Interviewer: What is the target?

Designer: A sucrose phosphatase-like domain-containing protein from Verrucomicrobiae. The site combines acidic loops, an aromatic and lysine-bearing helix, and neighbouring segments.

Interviewer: The target sequence is: MNLAFDIDDTITAKPDLFAGLSSALGVKKVLIVSSRGNSEESRRLTLAELENYGIRHSGLYLLEDGQEARNRCPHLDLNWYKKYLWQKVEICQREKIDVVFEDDEKVIALFHRFAPEILVMQVRQGRGDRP

The starting antibody Fv is: VH: EVQLVESGGGLVQPGGSLRLSCAASGFTSRYHSTHWVRQAPGKGLEWVGAIFTIAGFKNYADSVKGRFTISADTSKNTAYLQMNSLRAEDTAVYYCAREILKYDDDGTLYWGQGTLVTVSS VL: DIQMTQSPSSLSASVGDRVTITCRASQVINDDLAWYQQKPGKAPKLLIYAASSLESGVPSRFSGSGSGTDFTLTISSLQPEDFATYYCQQYNNFRWTFGQGTKVEIK

How should I read the results?

Designer: Structures and outcomes all come from a prediction model, so real binding may differ. Numbering is sequential along each chain. Binder residues are marked heavy or light; all others are the target's. Each trial is compared with the parent, the best design so far.

Interviewer: Heavy A55 grazes R36 and D65, while heavy L101 rests on W80 and Y81 and hydrogen-bonds through its backbone to K106. Do heavy A55D and L101I damage binding?

Designer: They do; predicted binding suffers badly. No reliable pose emerges. An aspartate near D65 may be repelled, but the swaps aren't tested separately.

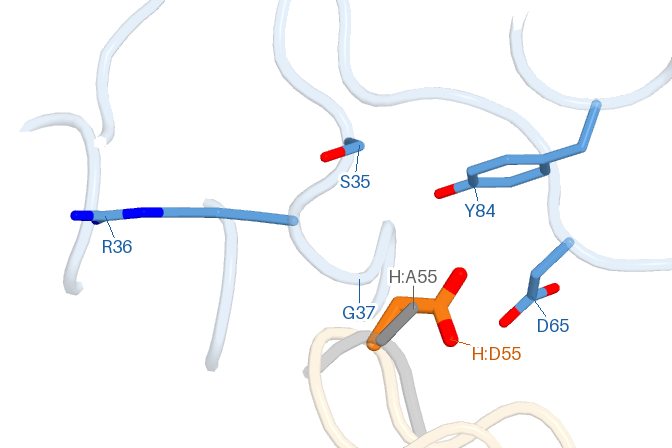
Heavy A55D, overlaid on the parent's pose near R36 and D65, with the old side chain gray, the new orange and target residues blue. Each close-up shows one of several predicted models, with close polar atoms joined by dashes; a bond that most other predictions lack is treated as absent in the text.

Interviewer: Heavy S33 brushes W80, heavy F52 lies against W80, Y81 and Y84, and light F94 against W80. Would heavy S33D and F52Y with light F94L be an upgrade?

Designer: No, a large predicted downgrade, with placement uncertain. Added polarity may suit this aromatic patch poorly.

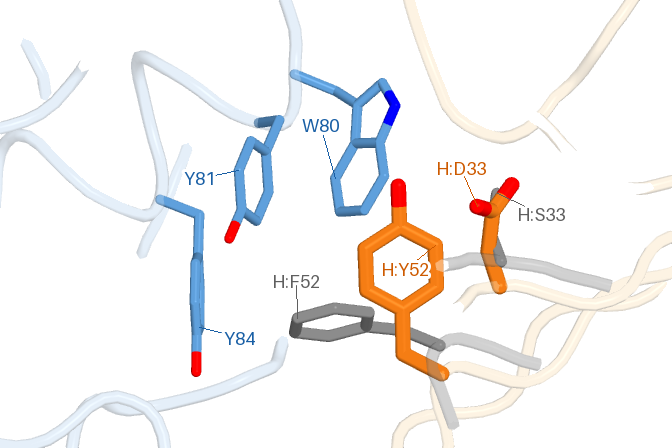
Heavy F52Y and S33D, overlaid on the parent's pose beside W80, Y81 and Y84.

Interviewer: Take heavy S33A, F57L and L101P with light N30Q. Heavy S33 and L101 border W80, heavy F57 covers D65, G66 and R70, and light N30 hydrogen-bonds to D77's backbone. Does binding drop?

Designer: Yes, it is predicted to drop sharply. The model finds no convincing arrangement. Proline could distort the heavy CDR3 loop, though any swap might contribute.

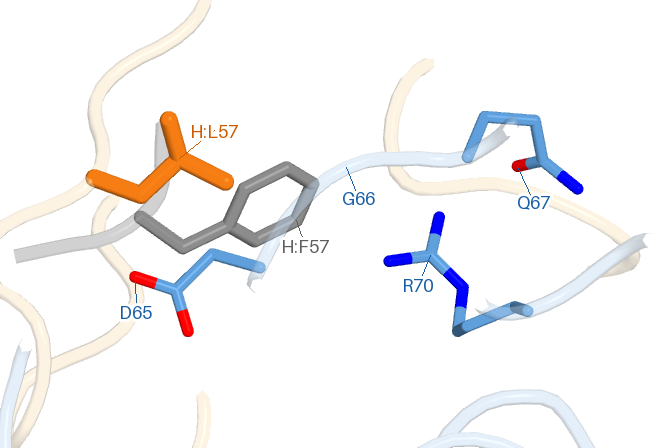
Heavy F57L with D65, G66 and R70.

Interviewer: Heavy Y31 skims D8 and D9, heavy F52 meets the aromatic patch, and light D32 hydrogen-bonds to N79. What would you anticipate from heavy Y31R and F52L with light D32Y?

Designer: A predicted improvement, and this becomes the parent. The pose shifts. Heavy R31 forms salt bridges with the target's D6, D103 and D104 and hydrogen-bonds to D8's backbone. Heavy L52 keeps the aromatic contacts, and light Y32 lies against N79 and bonds to K82. Positive charge in an acidic cluster plausibly helps, though credit is shared.

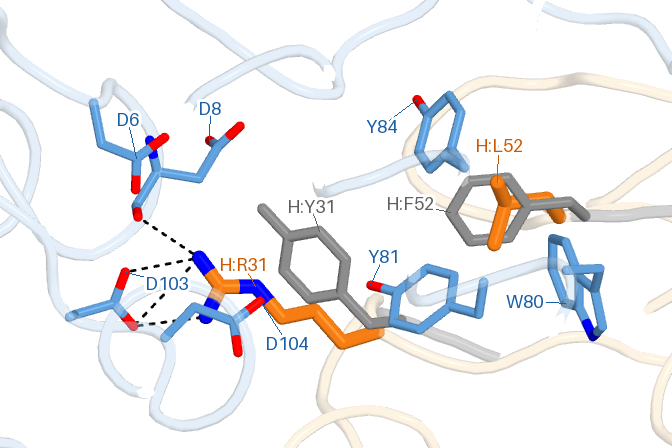
Heavy Y31R and F52L with the target's D6, D103, D104 and W80.

Interviewer: Heavy D106 pairs with K82 and K106, heavy Y110 touches P131, light N30 bonds to the L76 and D77 backbone, and light Y32 to K82. Do heavy D106A and Y110E with light N30R and Y32W hurt binding?

Designer: They do; modelled binding suffers greatly, and no trustworthy pose remains. Removing the charge that pairs with both lysines is one possible cause.

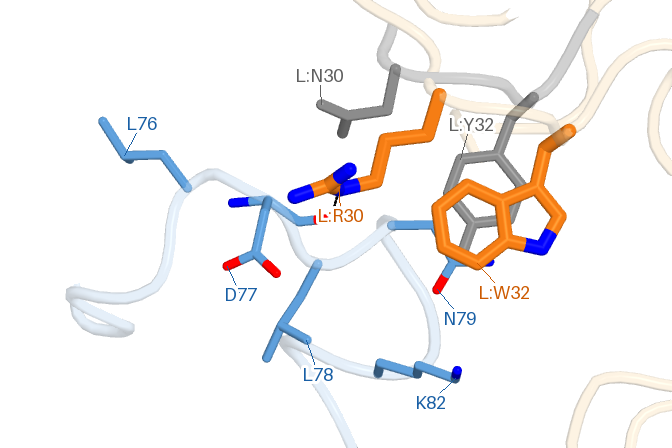
Light Y32W and N30R near D77, N79 and K82.

Interviewer: Suppose we take heavy I54P, F57V and Y103W. Heavy I54 grazes R36, heavy F57 spans G37, D65 and Y84, and heavy Y103 bonds to K106 and the tail around R130. An upgrade?

Designer: No, a steep predicted downgrade. Heavy P54 makes no lasting contact, heavy V57 keeps only D65, and heavy W103 moves against E105. Heavy L101 also loses W80, so lost packing may explain it.

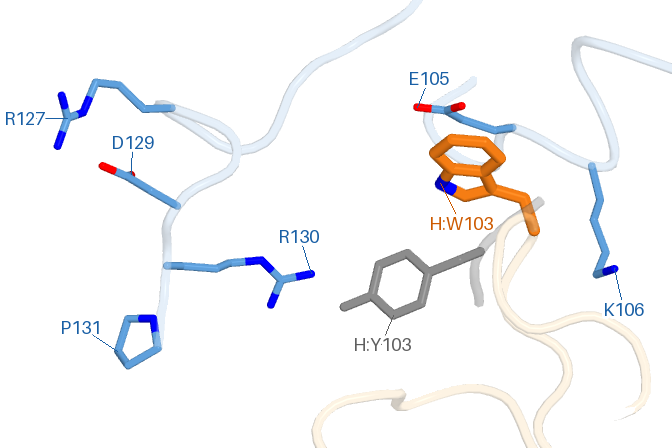
Heavy Y103W with E105, K106 and R130.

Interviewer: Judge heavy Y103G and T108D with light N92Y and N93S. Heavy Y103 holds that tail, heavy T108 has no steady partner, light N92 meets N79 and W80's backbone, and light N93 brushes W80. Does binding fall?

Designer: No, it holds steady in the prediction, so the parent stays. Heavy G103 releases the tail but keeps its backbone bond to K106. Light Y92 adds hydrogen bonds to K83 and L76's backbone, while the other swaps add nothing. Gains and losses may cancel.

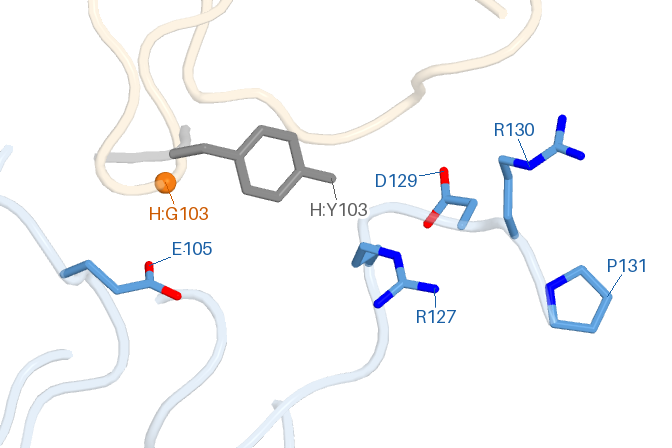
Heavy Y103G beside R127, D129, R130 and P131.

Interviewer: Heavy R31 engages the acidic cluster, heavy F57 the D65 area, heavy D104 touches E105, and heavy Y110 touches P131. What do you expect from heavy R31G, F57V, D104Y and Y110S?

Designer: A severe predicted decline, without a dependable pose. Losing the arginine's salt bridges is a likely contributor.

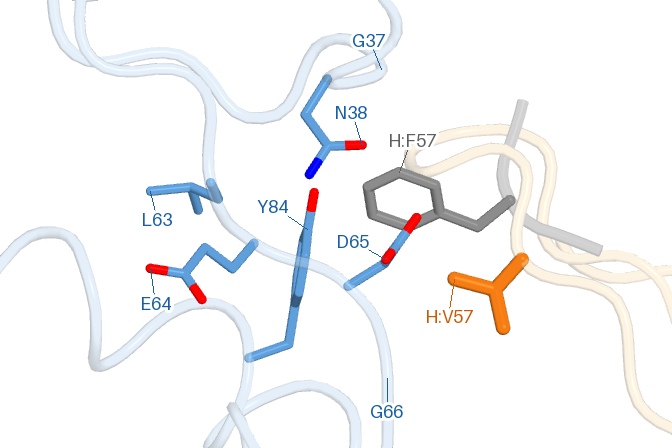
Heavy F57V near G37, D65 and Y84.

Interviewer: Heavy F27 rests on P131, and heavy L101 on W80 and Y81. Assess whether heavy F27I and L101N damage binding.

Designer: They do; expected binding suffers badly, and placement is unresolved. Isoleucine, proline and asparagine at heavy 101 all appear in much weaker predictions. Leucine's shape may matter, but it never changes alone.

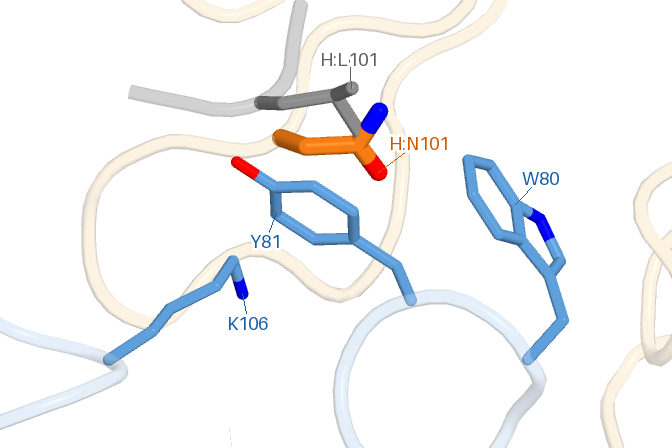
Heavy L101N with W80, Y81 and K106.

Interviewer: Heavy S29 grazes D129, heavy F57 covers D65 and its neighbours, and light Y91 and N93 brush W80. Would heavy S29D and F57R with light Y91F and N93F be an upgrade?

Designer: No, a major downgrade in the model. The pose shifts and heavy R57 sits near R70, suggesting repulsion. Light F91 gains a backbone bond to N79, but heavy D29 and light F93 contribute little contact.

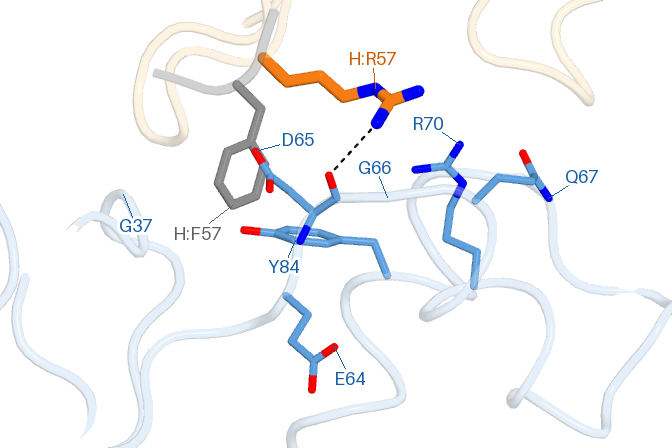
Heavy F57R with D65, R70 and Y84.

Interviewer: Heavy Y103 holds the tail and K106, and heavy D104 lies against E105, bonding through its backbone. With heavy Y103G and D104S, does binding drop?

Designer: No, predicted binding climbs, giving a new parent. Heavy G103 keeps the K106 bond, heavy L101 regains its own, and heavy S104 adds a hydrogen bond to E105. Replacing an acid beside a glutamate probably relieves repulsion. The glycine also appears in the earlier neutral trial, which points toward serine without isolating it.

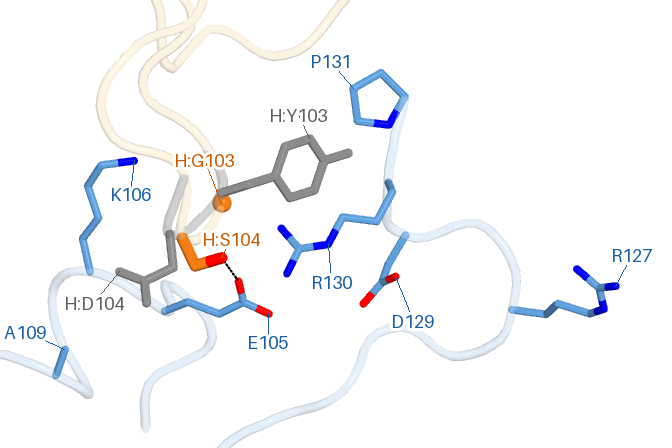
Heavy Y103G and D104S with E105, K106 and R130.

Interviewer: Heavy F57 now covers D65, G66 and R70, and heavy L109 lacks a steady partner. Light N30 bonds to D77's backbone, and light N92 meets N79 and W80. What would heavy F57H and L109F with light N30Y and N92Y bring?

Designer: A computed improvement, and it is carried forward. Light Y30 lies against L76 and D77, while light Y92 adds bonds to K83 and L76's backbone. Heavy H57 keeps just D65, and heavy F109 stays unengaged. The tyrosines plausibly help by offering both surface and hydrogen bonding.

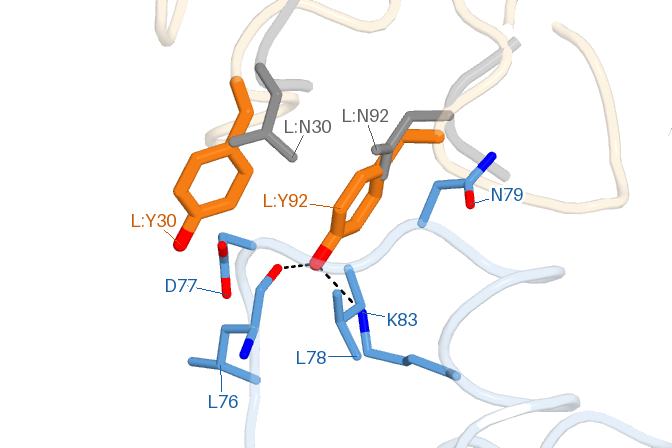
Light N92Y and N30Y with L76, D77, N79 and K83.

Interviewer: Heavy S33 skims W80, and heavy D105 bonds to K106 through its backbone. Do heavy S33T and D105E harm binding?

Designer: They don't; predicted binding is stable, and the parent stays. Heavy T33 sits against W80, and heavy E105 keeps the backbone bond, which presumably depends little on the side chain.

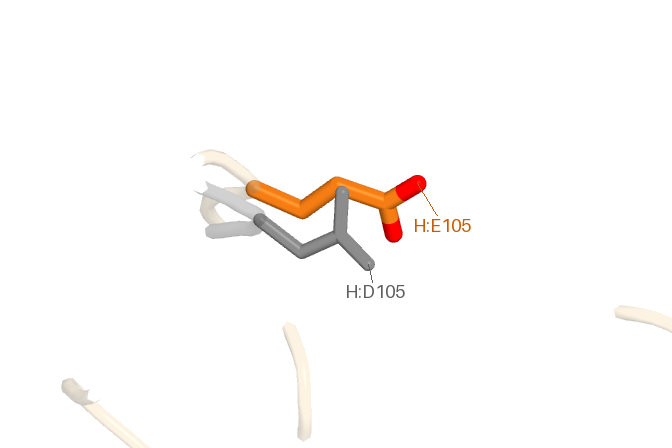
Heavy D105E, with no target residue near enough to draw.

Interviewer: Light Y92 engages L76, N79, W80 and K83, and light F94 rests on W80. Suppose we swap in light Y92T and F94M. An upgrade?

Designer: No, a large predicted downgrade. Light M94 still touches W80, but light T92 keeps only the backbone bond to it. Losing the N79 contact, which both asparagine and tyrosine make, may matter, as may losing the ring at light 94.

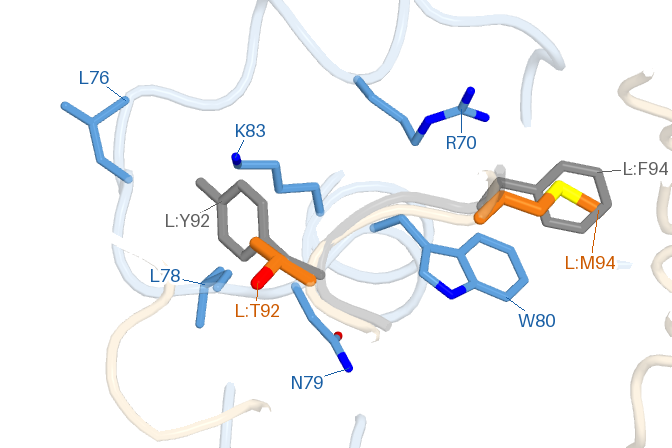
Light Y92T and F94M with L76, N79, W80 and K83.

Interviewer: Which design is best overall?

Designer: The one carrying heavy Y31R, F52L, F57H, Y103G, D104S and L109F with light N30Y, D32Y and N92Y. Its interface is confidently modelled, and predicted binding is far better than at the start.

Its sequence is: VH: EVQLVESGGGLVQPGGSLRLSCAASGFTSRRHSTHWVRQAPGKGLEWVGAILTIAGHKNYADSVKGRFTISADTSKNTAYLQMNSLRAEDTAVYYCAREILKGSDDGTFYWGQGTLVTVSS VL: DIQMTQSPSSLSASVGDRVTITCRASQVIYDYLAWYQQKPGKAPKLLIYAASSLESGVPSRFSGSGSGTDFTLTISSLQPEDFATYYCQQYYNFRWTFGQGTKVEIK

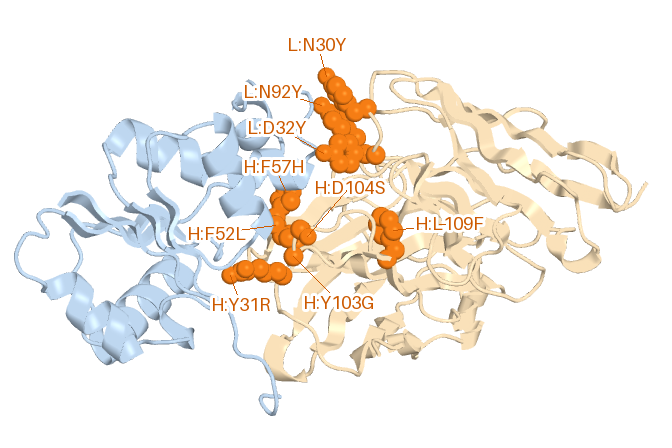
The final complex, with the target pale blue, the binder pale orange and side chains differing from the start as orange spheres.

Interviewer: What does this target want from a binder?

Designer: The predictions favor positive charge at heavy R31 and K102 for the acidic cluster, and negative charge at heavy D106 for K82. Around W80, they favor hydrophobic heavy L52, heavy L101 and light F94. Tyrosines at light 30, 32 and 92 suit the stretch from L76 to K83, while small, uncharged heavy G103 and S104 suit E105 and K106.

Since the swaps come in groups, the warnings are tentative. The predictions argue against polar additions at the aromatic patch, positive charge near R70, replacing heavy L101, and removing the salt bridges of heavy R31 or D106.